Side-chain edits to a minibinder against a HicB-like antitoxin

The surface covered by the binder ran across strands and loops of the target and reached onto its helices, presenting a hydrophobic patch bordered by acidic side chains. The target was a HicB-like antitoxin domain-containing protein from Acidobacteriota, and the sequence used may represent only one domain of it. All structures and binding effects described here came from computation, and none was measured.

Target sequence: MAELSYRVFYERLAEGGYQVIVPALPEIITYGRTLDEAREMAQDAILCHIKGLLKDGEEIPEDSSLSGPPICEELQVSV

Starting binder sequence: QSYLERFRELFEYYAPRFPSPSVLEIARTLARRFETVIERRERAVARARAAGDEAALARAQSRLERILPSAEGVFDFLANSQ

The two are predicted to dock like this:
């Protein structure tokens, strides 16, 4: 059994909850009411998508951002 | 009937079944992403067909065909949310 890893971004929606974005698998479109639910939905959707690719004999896309997570920082400016 | 038209029919089926205006708006946000992906996949099918690349065509068609079941699953989940 191979281990696969994909970066996932969770974007909060104005209506509440989080939509899921998987840059390497743009077909993955799902949602959760909480971050925990969105994570579970993302894991399930990714697994289902990969199983479909395997069934069809397609190559499994690699996560192109394997060099590390995005860097986030806060900058202070004076106006 | 194109996949984009089929997707729009799927959304119209679910639209009155979402439990609240907030859930409907969440579904609309996700629907715009589904339409974008469908359009890109339809263009990929067209490119593979024009190139005569049968392996690429089969892959592109398979990816396009899977979008509607995936969208249905998401909309069904939202329609049954509280």
């Amino acid at each position: 059994m191979a281990e696969l890893s994909y970066r996932v971004f969770y974007e909060r929606l104005a209506e509440g909850g989080y939509q899921v974005i998987v840059p390497a698998l743009p077909e993955i479109i799902t949602y959760g009411r909480t971050l925990d639910e969105a994570r579970e939905m993302a894991q399930d959707a990714i697994l289902c998508h990969i199983k479909g690719l395997l069934k069809d004999g397609e190559e499994i896309p690699e996560d192109s951002s394997l060099s590390g997570p995005p860097i986030c920082e806060e900058l202070q400016v004076s106006v | 009937q194109s996949y984009l038209e089929r997707f729009r029919e799927l959304f119209e089926y679910y639209a009155p079944r979402f439990p609240s205006p907030s859930v409907l708006e969440i579904a609309r946000t996700l629907a715009r992403r589904f339409e974008t992906v469908i359009e890109r996949r339809e263009r990929a099918v067209a490119r593979a067909r024009a190139a005569g690349d049968e392996a690429a065509l089969a892959r592109a068609q398979s990816r396009l065909e899977r979008i509607l079941p995936s969208a249905e699953g998401v909309f069904d989940f939202l329609a049954n949310s509280q």

The 82-residue binder faced the target with its second and third helices. Each candidate was made from, and compared with, the best design up to that point, called the template. Edits always refer to binder residues.

Candidate 1. The model suggested that T29I left affinity for the target far lower than before. Binder T29, in helix 2, had only grazed target L13 and Q19, and with isoleucine in its place no reliable binding pose was found. A larger, wholly nonpolar side chain may have fitted poorly here, but such light contacts did not explain so large a loss. The starting design remained the template.

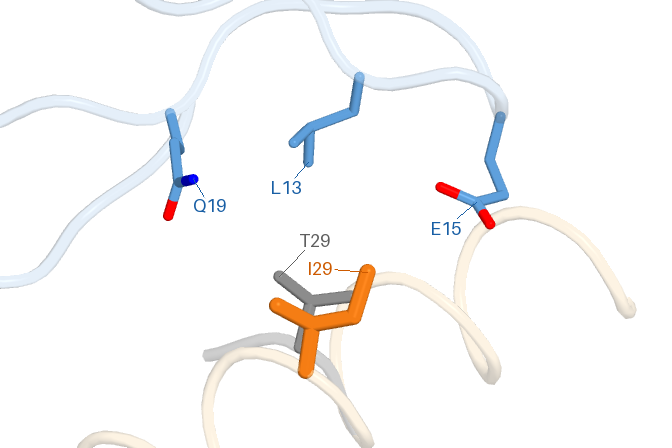
T29I near target L13, E15 and Q19, with the variant overlaid on the template's pose, the old side chain in gray, the new one in orange and target residues in blue. These views use one predicted model apiece and draw its polar contacts as dashes; only those that persist from model to model count as bonds in the text.

Candidate 2. By the model's reckoning, the S62A variant was about as good a binder as the template. Binder S62, in helix 3, had hydrogen-bonded to target D56 and E58, whereas alanine, which has no hydroxyl, hardly reached them. Those bonds apparently contributed little, perhaps because water could replace them. The edit was not kept.

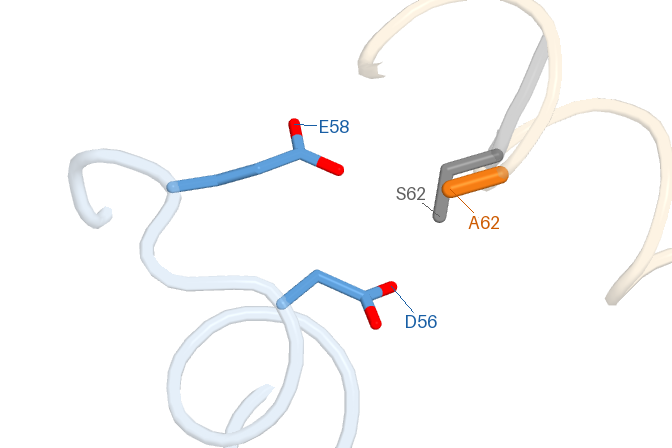
S62A beside target D56 and E58.

Candidate 3. Binding to the target under I26V/L30Q/S62D was predicted to be severely impaired, and the complex could not be modelled with confidence. In helix 2, binder I26 had rested against target L13, E15 and Y31, and binder L30 against target I29. The edits shortened the first side chain, made the second polar, and put a negative charge where binder S62 had bonded to target D56 and E58. Lost hydrophobic packing and charge repulsion were both plausible causes, but could not be separated. The template was unchanged.

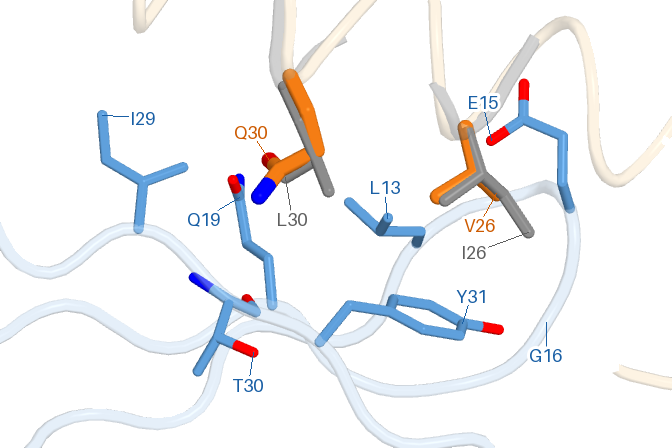
I26V and L30Q, overlaid on the template's pose, near target L13, E15, I29 and Y31.

Candidate 4. For F77Y, essentially no effect on affinity was expected. Binder F77, in helix 3, had packed against target M41. Tyrosine kept that contact, added packing on target Y31 and hydrogen-bonded to target E37. The new bond may merely have repaid the cost of taking the polar groups out of water. The edit was not adopted.

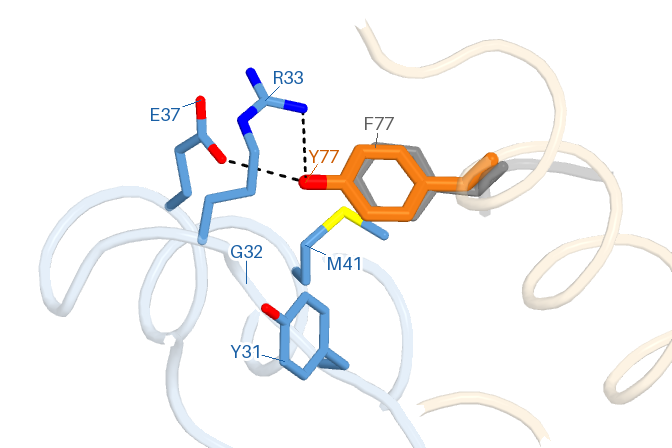
F77Y with target Y31, E37 and M41.

Candidate 5. Swapping in R41L was predicted to make the design a stronger binder of the target. Binder R41, in helix 2, had lain against target E27 and formed a salt bridge with it, while leucine made no persistent contact with the target. The contacts therefore did not explain the gain, although they suggested that this salt bridge was dispensable. The candidate became the template.

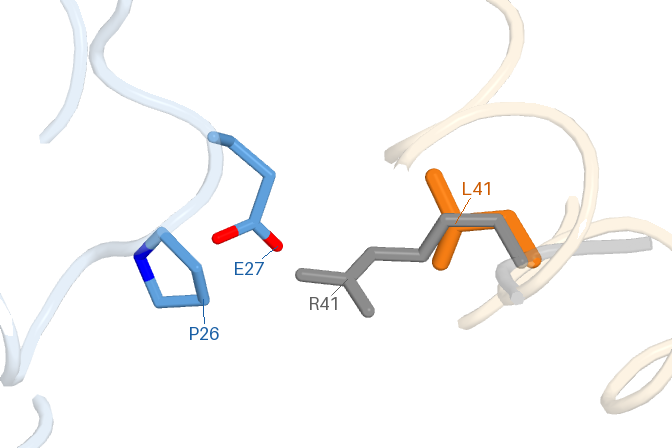
R41L near target P26 and E27.

Candidate 6. The model suggested that I67L/S70M/F77R, all in helix 3, left affinity higher than before. Binder S70 had made no lasting contact, but methionine reached target I28 and I29, a nonpolar surface suited to its long, flexible side chain. Binder F77 had packed on target E37 and M41. Arginine retained the packing on target M41, formed a salt bridge with target E37, and hydrogen-bonded to target T30 and the backbone of target Y31. Leucine at 67 touched target E27 more lightly than isoleucine had, and binder L30 gained packing on target Y31. No single edit could be credited, and all three were carried into the new template.

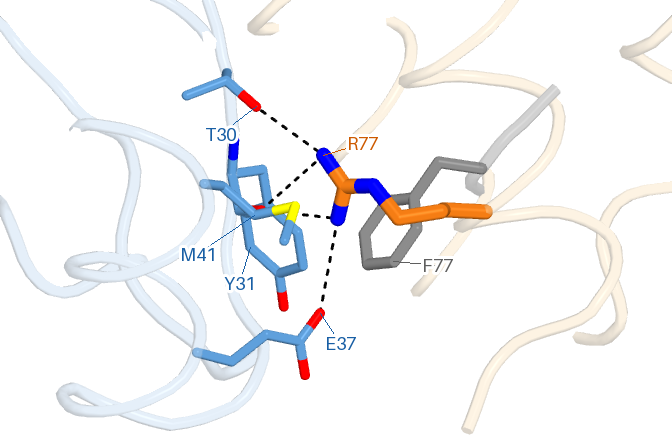
F77R with target T30, Y31, E37 and M41.

Candidate 7. The T29S/L30I/R77D variant was, by the model's reckoning, a much weaker binder than the template. Serine at 29 brushed target Q19 as threonine had, while isoleucine at 30 held on to target Y31 but lost target I29. Aspartate at 77 gave up all of the arginine's contacts, as might be expected of a short acidic side chain facing target E37. New packing of binder R33 on target Q19 and binder V37 on target I29 did not compensate. R77D was a likely contributor but was not tested alone, and the edits were discarded.

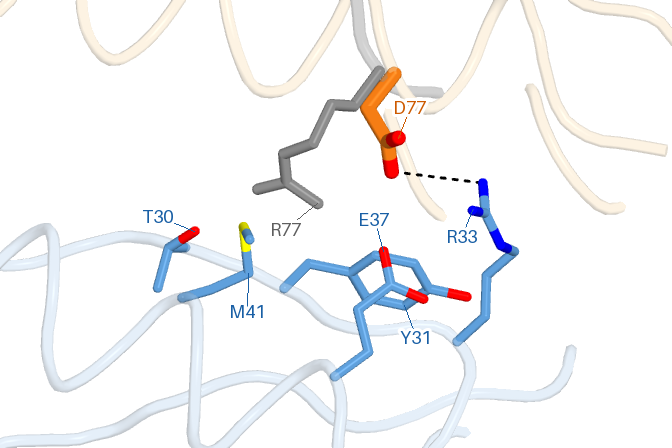
R77D near target T30, Y31, E37 and M41.

Candidate 8. Under L41N/R66N/L67T, modelled binding to the target was impaired. Binder R66, in helix 3, had packed on target G52 and formed a salt bridge with target D56, and the shorter, neutral asparagine did neither. The faint contacts of binder L41 and L67 with target E27 also disappeared. Losing the arginine was the most evident change, though its share of the effect was unknown. The template was retained.

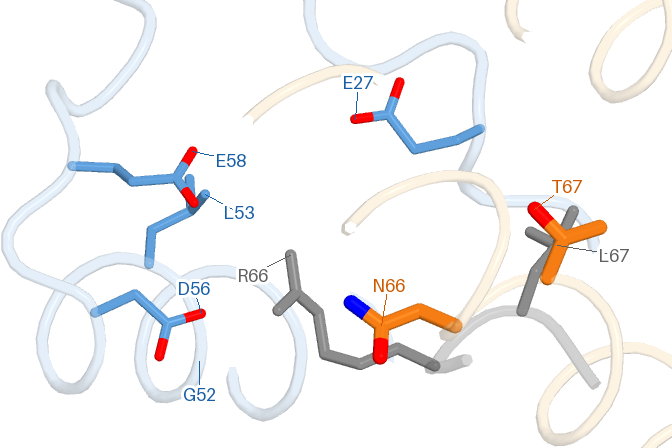
R66N and L67T near target E27, G52, D56 and E58.

Candidate 9. The computed effect of R33M on affinity was strongly detrimental. Binder R33, in helix 2, had hydrogen-bonded to target Q19 and to the backbone of target V20 and I28, while packing on target I29. Methionine preserved the packing but none of the hydrogen bonds. Because this edit stood alone, it pointed to the guanidinium group, which can donate to several acceptors at once, as an anchor of the interface. Arginine was kept.

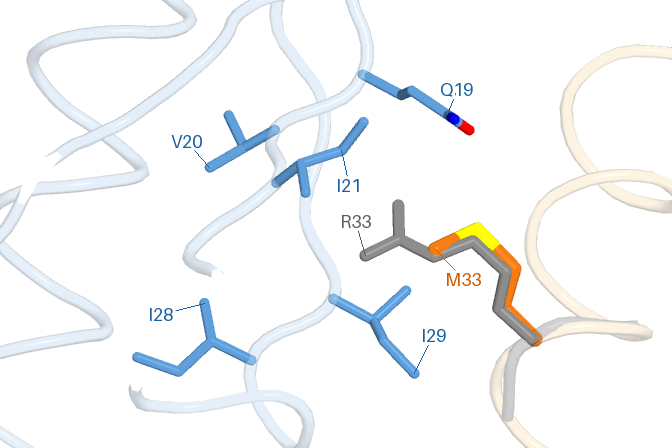
R33M with target Q19, V20, I28 and I29.

Candidate 10. Swapping in L41Y was expected to leave the design an equally good binder. Binder L41 had scarcely touched target E27, whereas tyrosine hydrogen-bonded to it, and binder M70 also came to pack on it. As in candidate 5, closer contact between position 41 and this glutamate brought no evident advantage. Leucine stayed in the template.

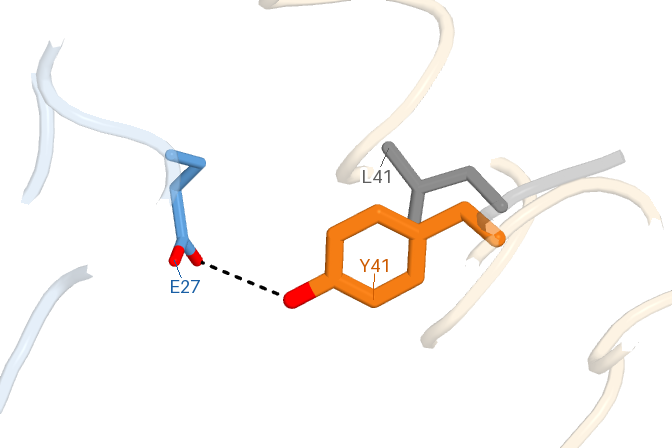
L41Y beside target E27.

Candidate 11. The model suggested that V45A left affinity for the target higher than before. Neither valine nor alanine at this helix 2 position made sustained contact with the target, so the interface offered no explanation. Alanine favors a helix more than the β-branched valine does and might have steadied the binder's fold. The candidate became the template.

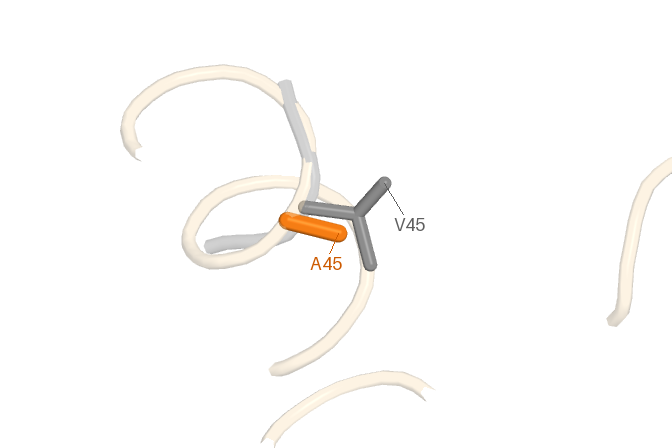
V45A, with no target residue close enough to be drawn.

Candidate 12. By the model's reckoning, the R63E/R66Y/L67N variant bound far more weakly than the template. Binder R63, in helix 3, had packed on target E27 and formed salt bridges with target E27 and E58. Glutamate instead set a negative charge close to target E27. Tyrosine at 66 lost the arginine's contacts with target G52 and D56, while asparagine at 67 skimmed target E27 as leucine had. Together, the edits suggested that this acidic region preferred a positively charged partner. None was kept.

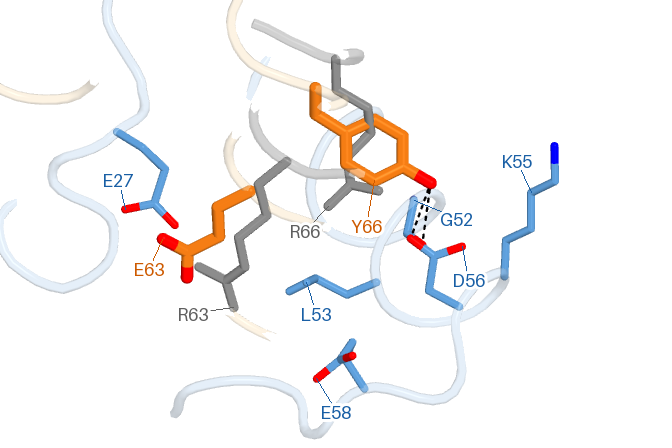
R63E and R66Y near target E27, G52, D56 and E58.

Candidate 13. With L41M, binding was predicted to be preserved. The binder's new methionine packed against target E27, which leucine had only brushed. Leucine, tyrosine and methionine thus performed alike here despite their different contacts, and the template was unchanged.

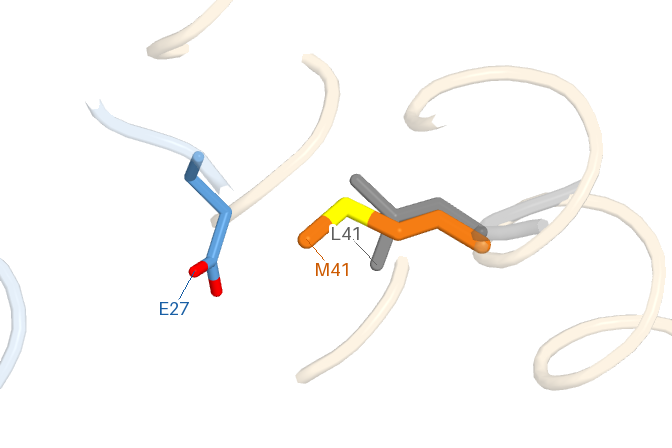
L41M beside target E27.

Candidate 14. No appreciable effect on affinity was expected from S22P. Binder S22 packed on target E15, and proline did the same. The position lay near the beginning of helix 2, where proline is generally tolerated better than in the middle of a helix. Serine was retained.

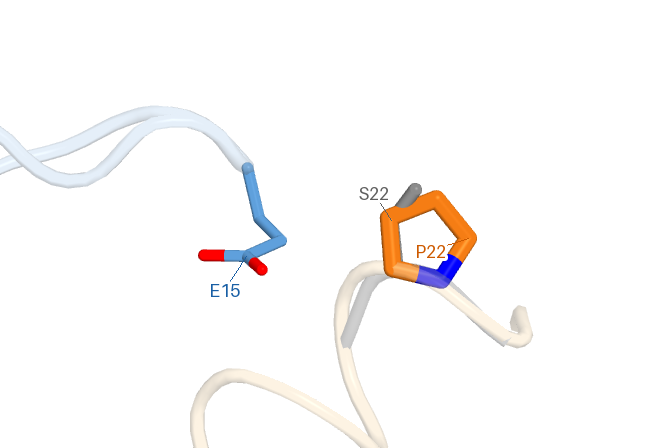
S22P beside target E15.

Candidate 15. Swapping in R77H left the design, as modelled, about as good a binder. Histidine gave up the arginine's hydrogen bonds to target T30 and the backbone of target Y31, and replaced the salt bridge to target E37 with a hydrogen bond. It packed on target E37 and M41, while binder M70 lost its packing on target I29. The arginine's full network therefore appeared not to be required. The edit was not adopted.

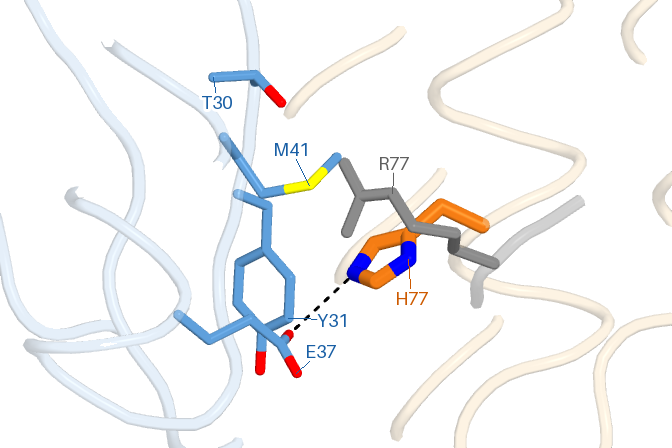
R77H with target T30, Y31, E37 and M41.

Candidate 16. The model suggested that F7L/M70S/R77Y left affinity far lower than before. Position 7, in helix 1, had no stable target contact with either side chain, though the edit could have disturbed the binder's own packing. Serine at 70 only grazed target I29, where methionine had covered target I28 and I29. Tyrosine at 77 hydrogen-bonded to target E37 and packed on target E37 and M41, just as the tolerated histidine had. This made M70S or F7L the likelier cause, without isolating either. The template stood.

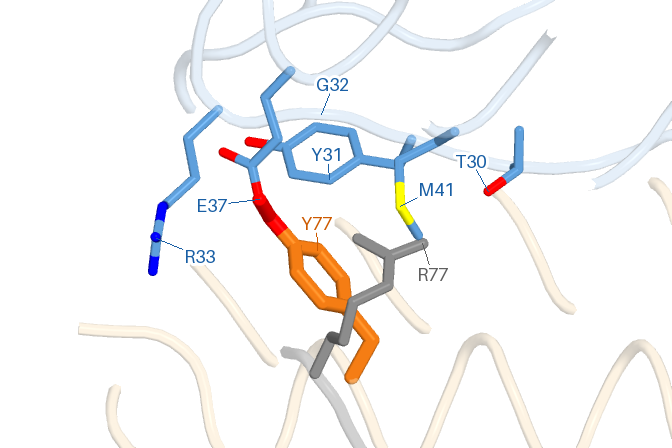
R77Y with target T30, Y31, E37 and M41.

Candidate 17. The L41K/R66Q/R77F variant was reckoned by the model to be a much weaker binder than the template. Lysine at 41 restored a salt bridge to target E27, but glutamine at 66 lost the one to target D56 and hardly touched that residue or target G52. Phenylalanine at 77 packed on target E37 and M41 without the arginine's polar bonds. Binder R63 shifted its salt bridge from target E27 to D56 and packed on target L53 and E58, while binder L30 and M70 lost their packing on target Y31 and I29, respectively. The predicted loss could not be assigned to one edit, and all were discarded.

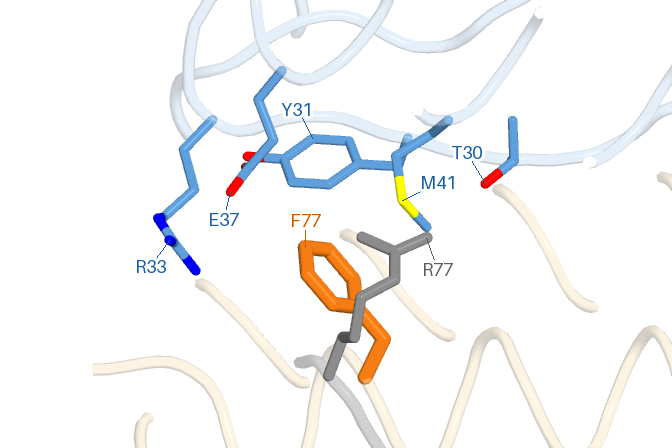
R77F with target T30, Y31, E37 and M41.

Candidate 18. Binding to the target under R59Q was predicted to be preserved. Binder R59, in helix 3, had packed on target E58 without a salt bridge, and glutamine packed there too. A positive charge thus seemed unnecessary at this position. The edit was not carried forward.

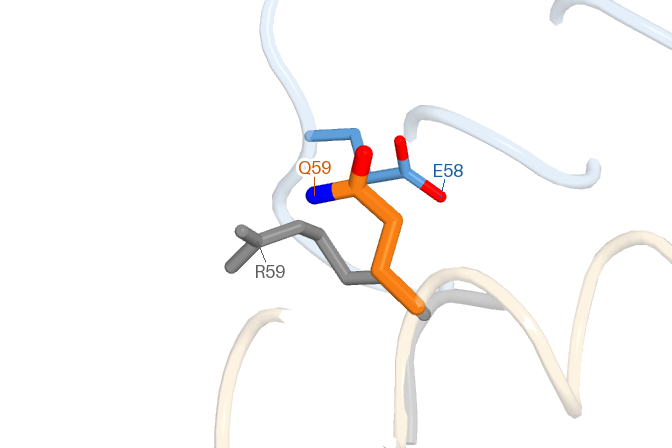
R59Q beside target E58.

The best design overall was candidate 11, which carried R41L/V45A/I67L/S70M/F77R. It was predicted to bind far better than the starting design, and its interface was modelled with confidence.

Final binder sequence: QSYLERFRELFEYYAPRFPSPSVLEIARTLARRFETVIERLERAAARARAAGDEAALARAQSRLERLLPMAEGVFDRLANSQ

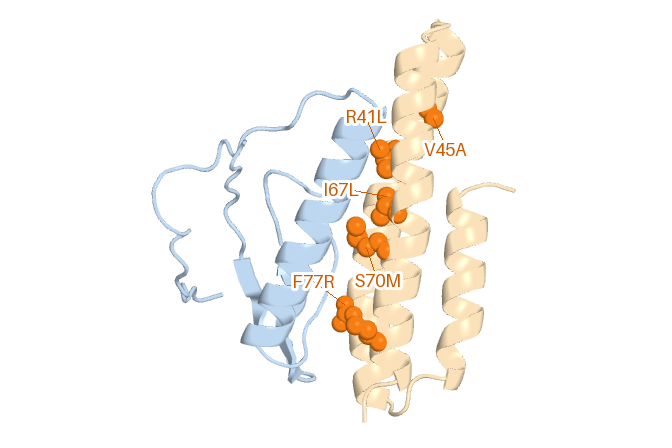
The whole final complex, with the target in pale blue, the binder in pale orange and the side chains that differ from the start as orange spheres.

Taken together, the predictions favored an arginine at binder position 33, hydrogen-bonded to target Q19 and the backbone of target V20 and I28. Around it they favored nonpolar side chains, with binder I26, L30 and M70 covering target L13, I28, I29 and Y31, and arginines at binder positions 63 and 66 facing target E27, D56 and E58. The support for these surrounding positions came only from combined edits. At binder position 77, arginine and histidine served equally, each bonding to target E37 and packing on target M41. Leucine, methionine or tyrosine suited position 41, and alanine was preferred to valine at 45, for reasons the contacts did not reveal. Positions 22, 59 and 62 each tolerated a neutral replacement.

The predictions argued most directly against isoleucine at binder position 29 and against removing the hydrogen-bond donors at 33. Less directly, they disfavored acidic residues at 62, 63 or 77, replacement of the arginine at 66, and smaller or more polar side chains over the target's hydrophobic patch.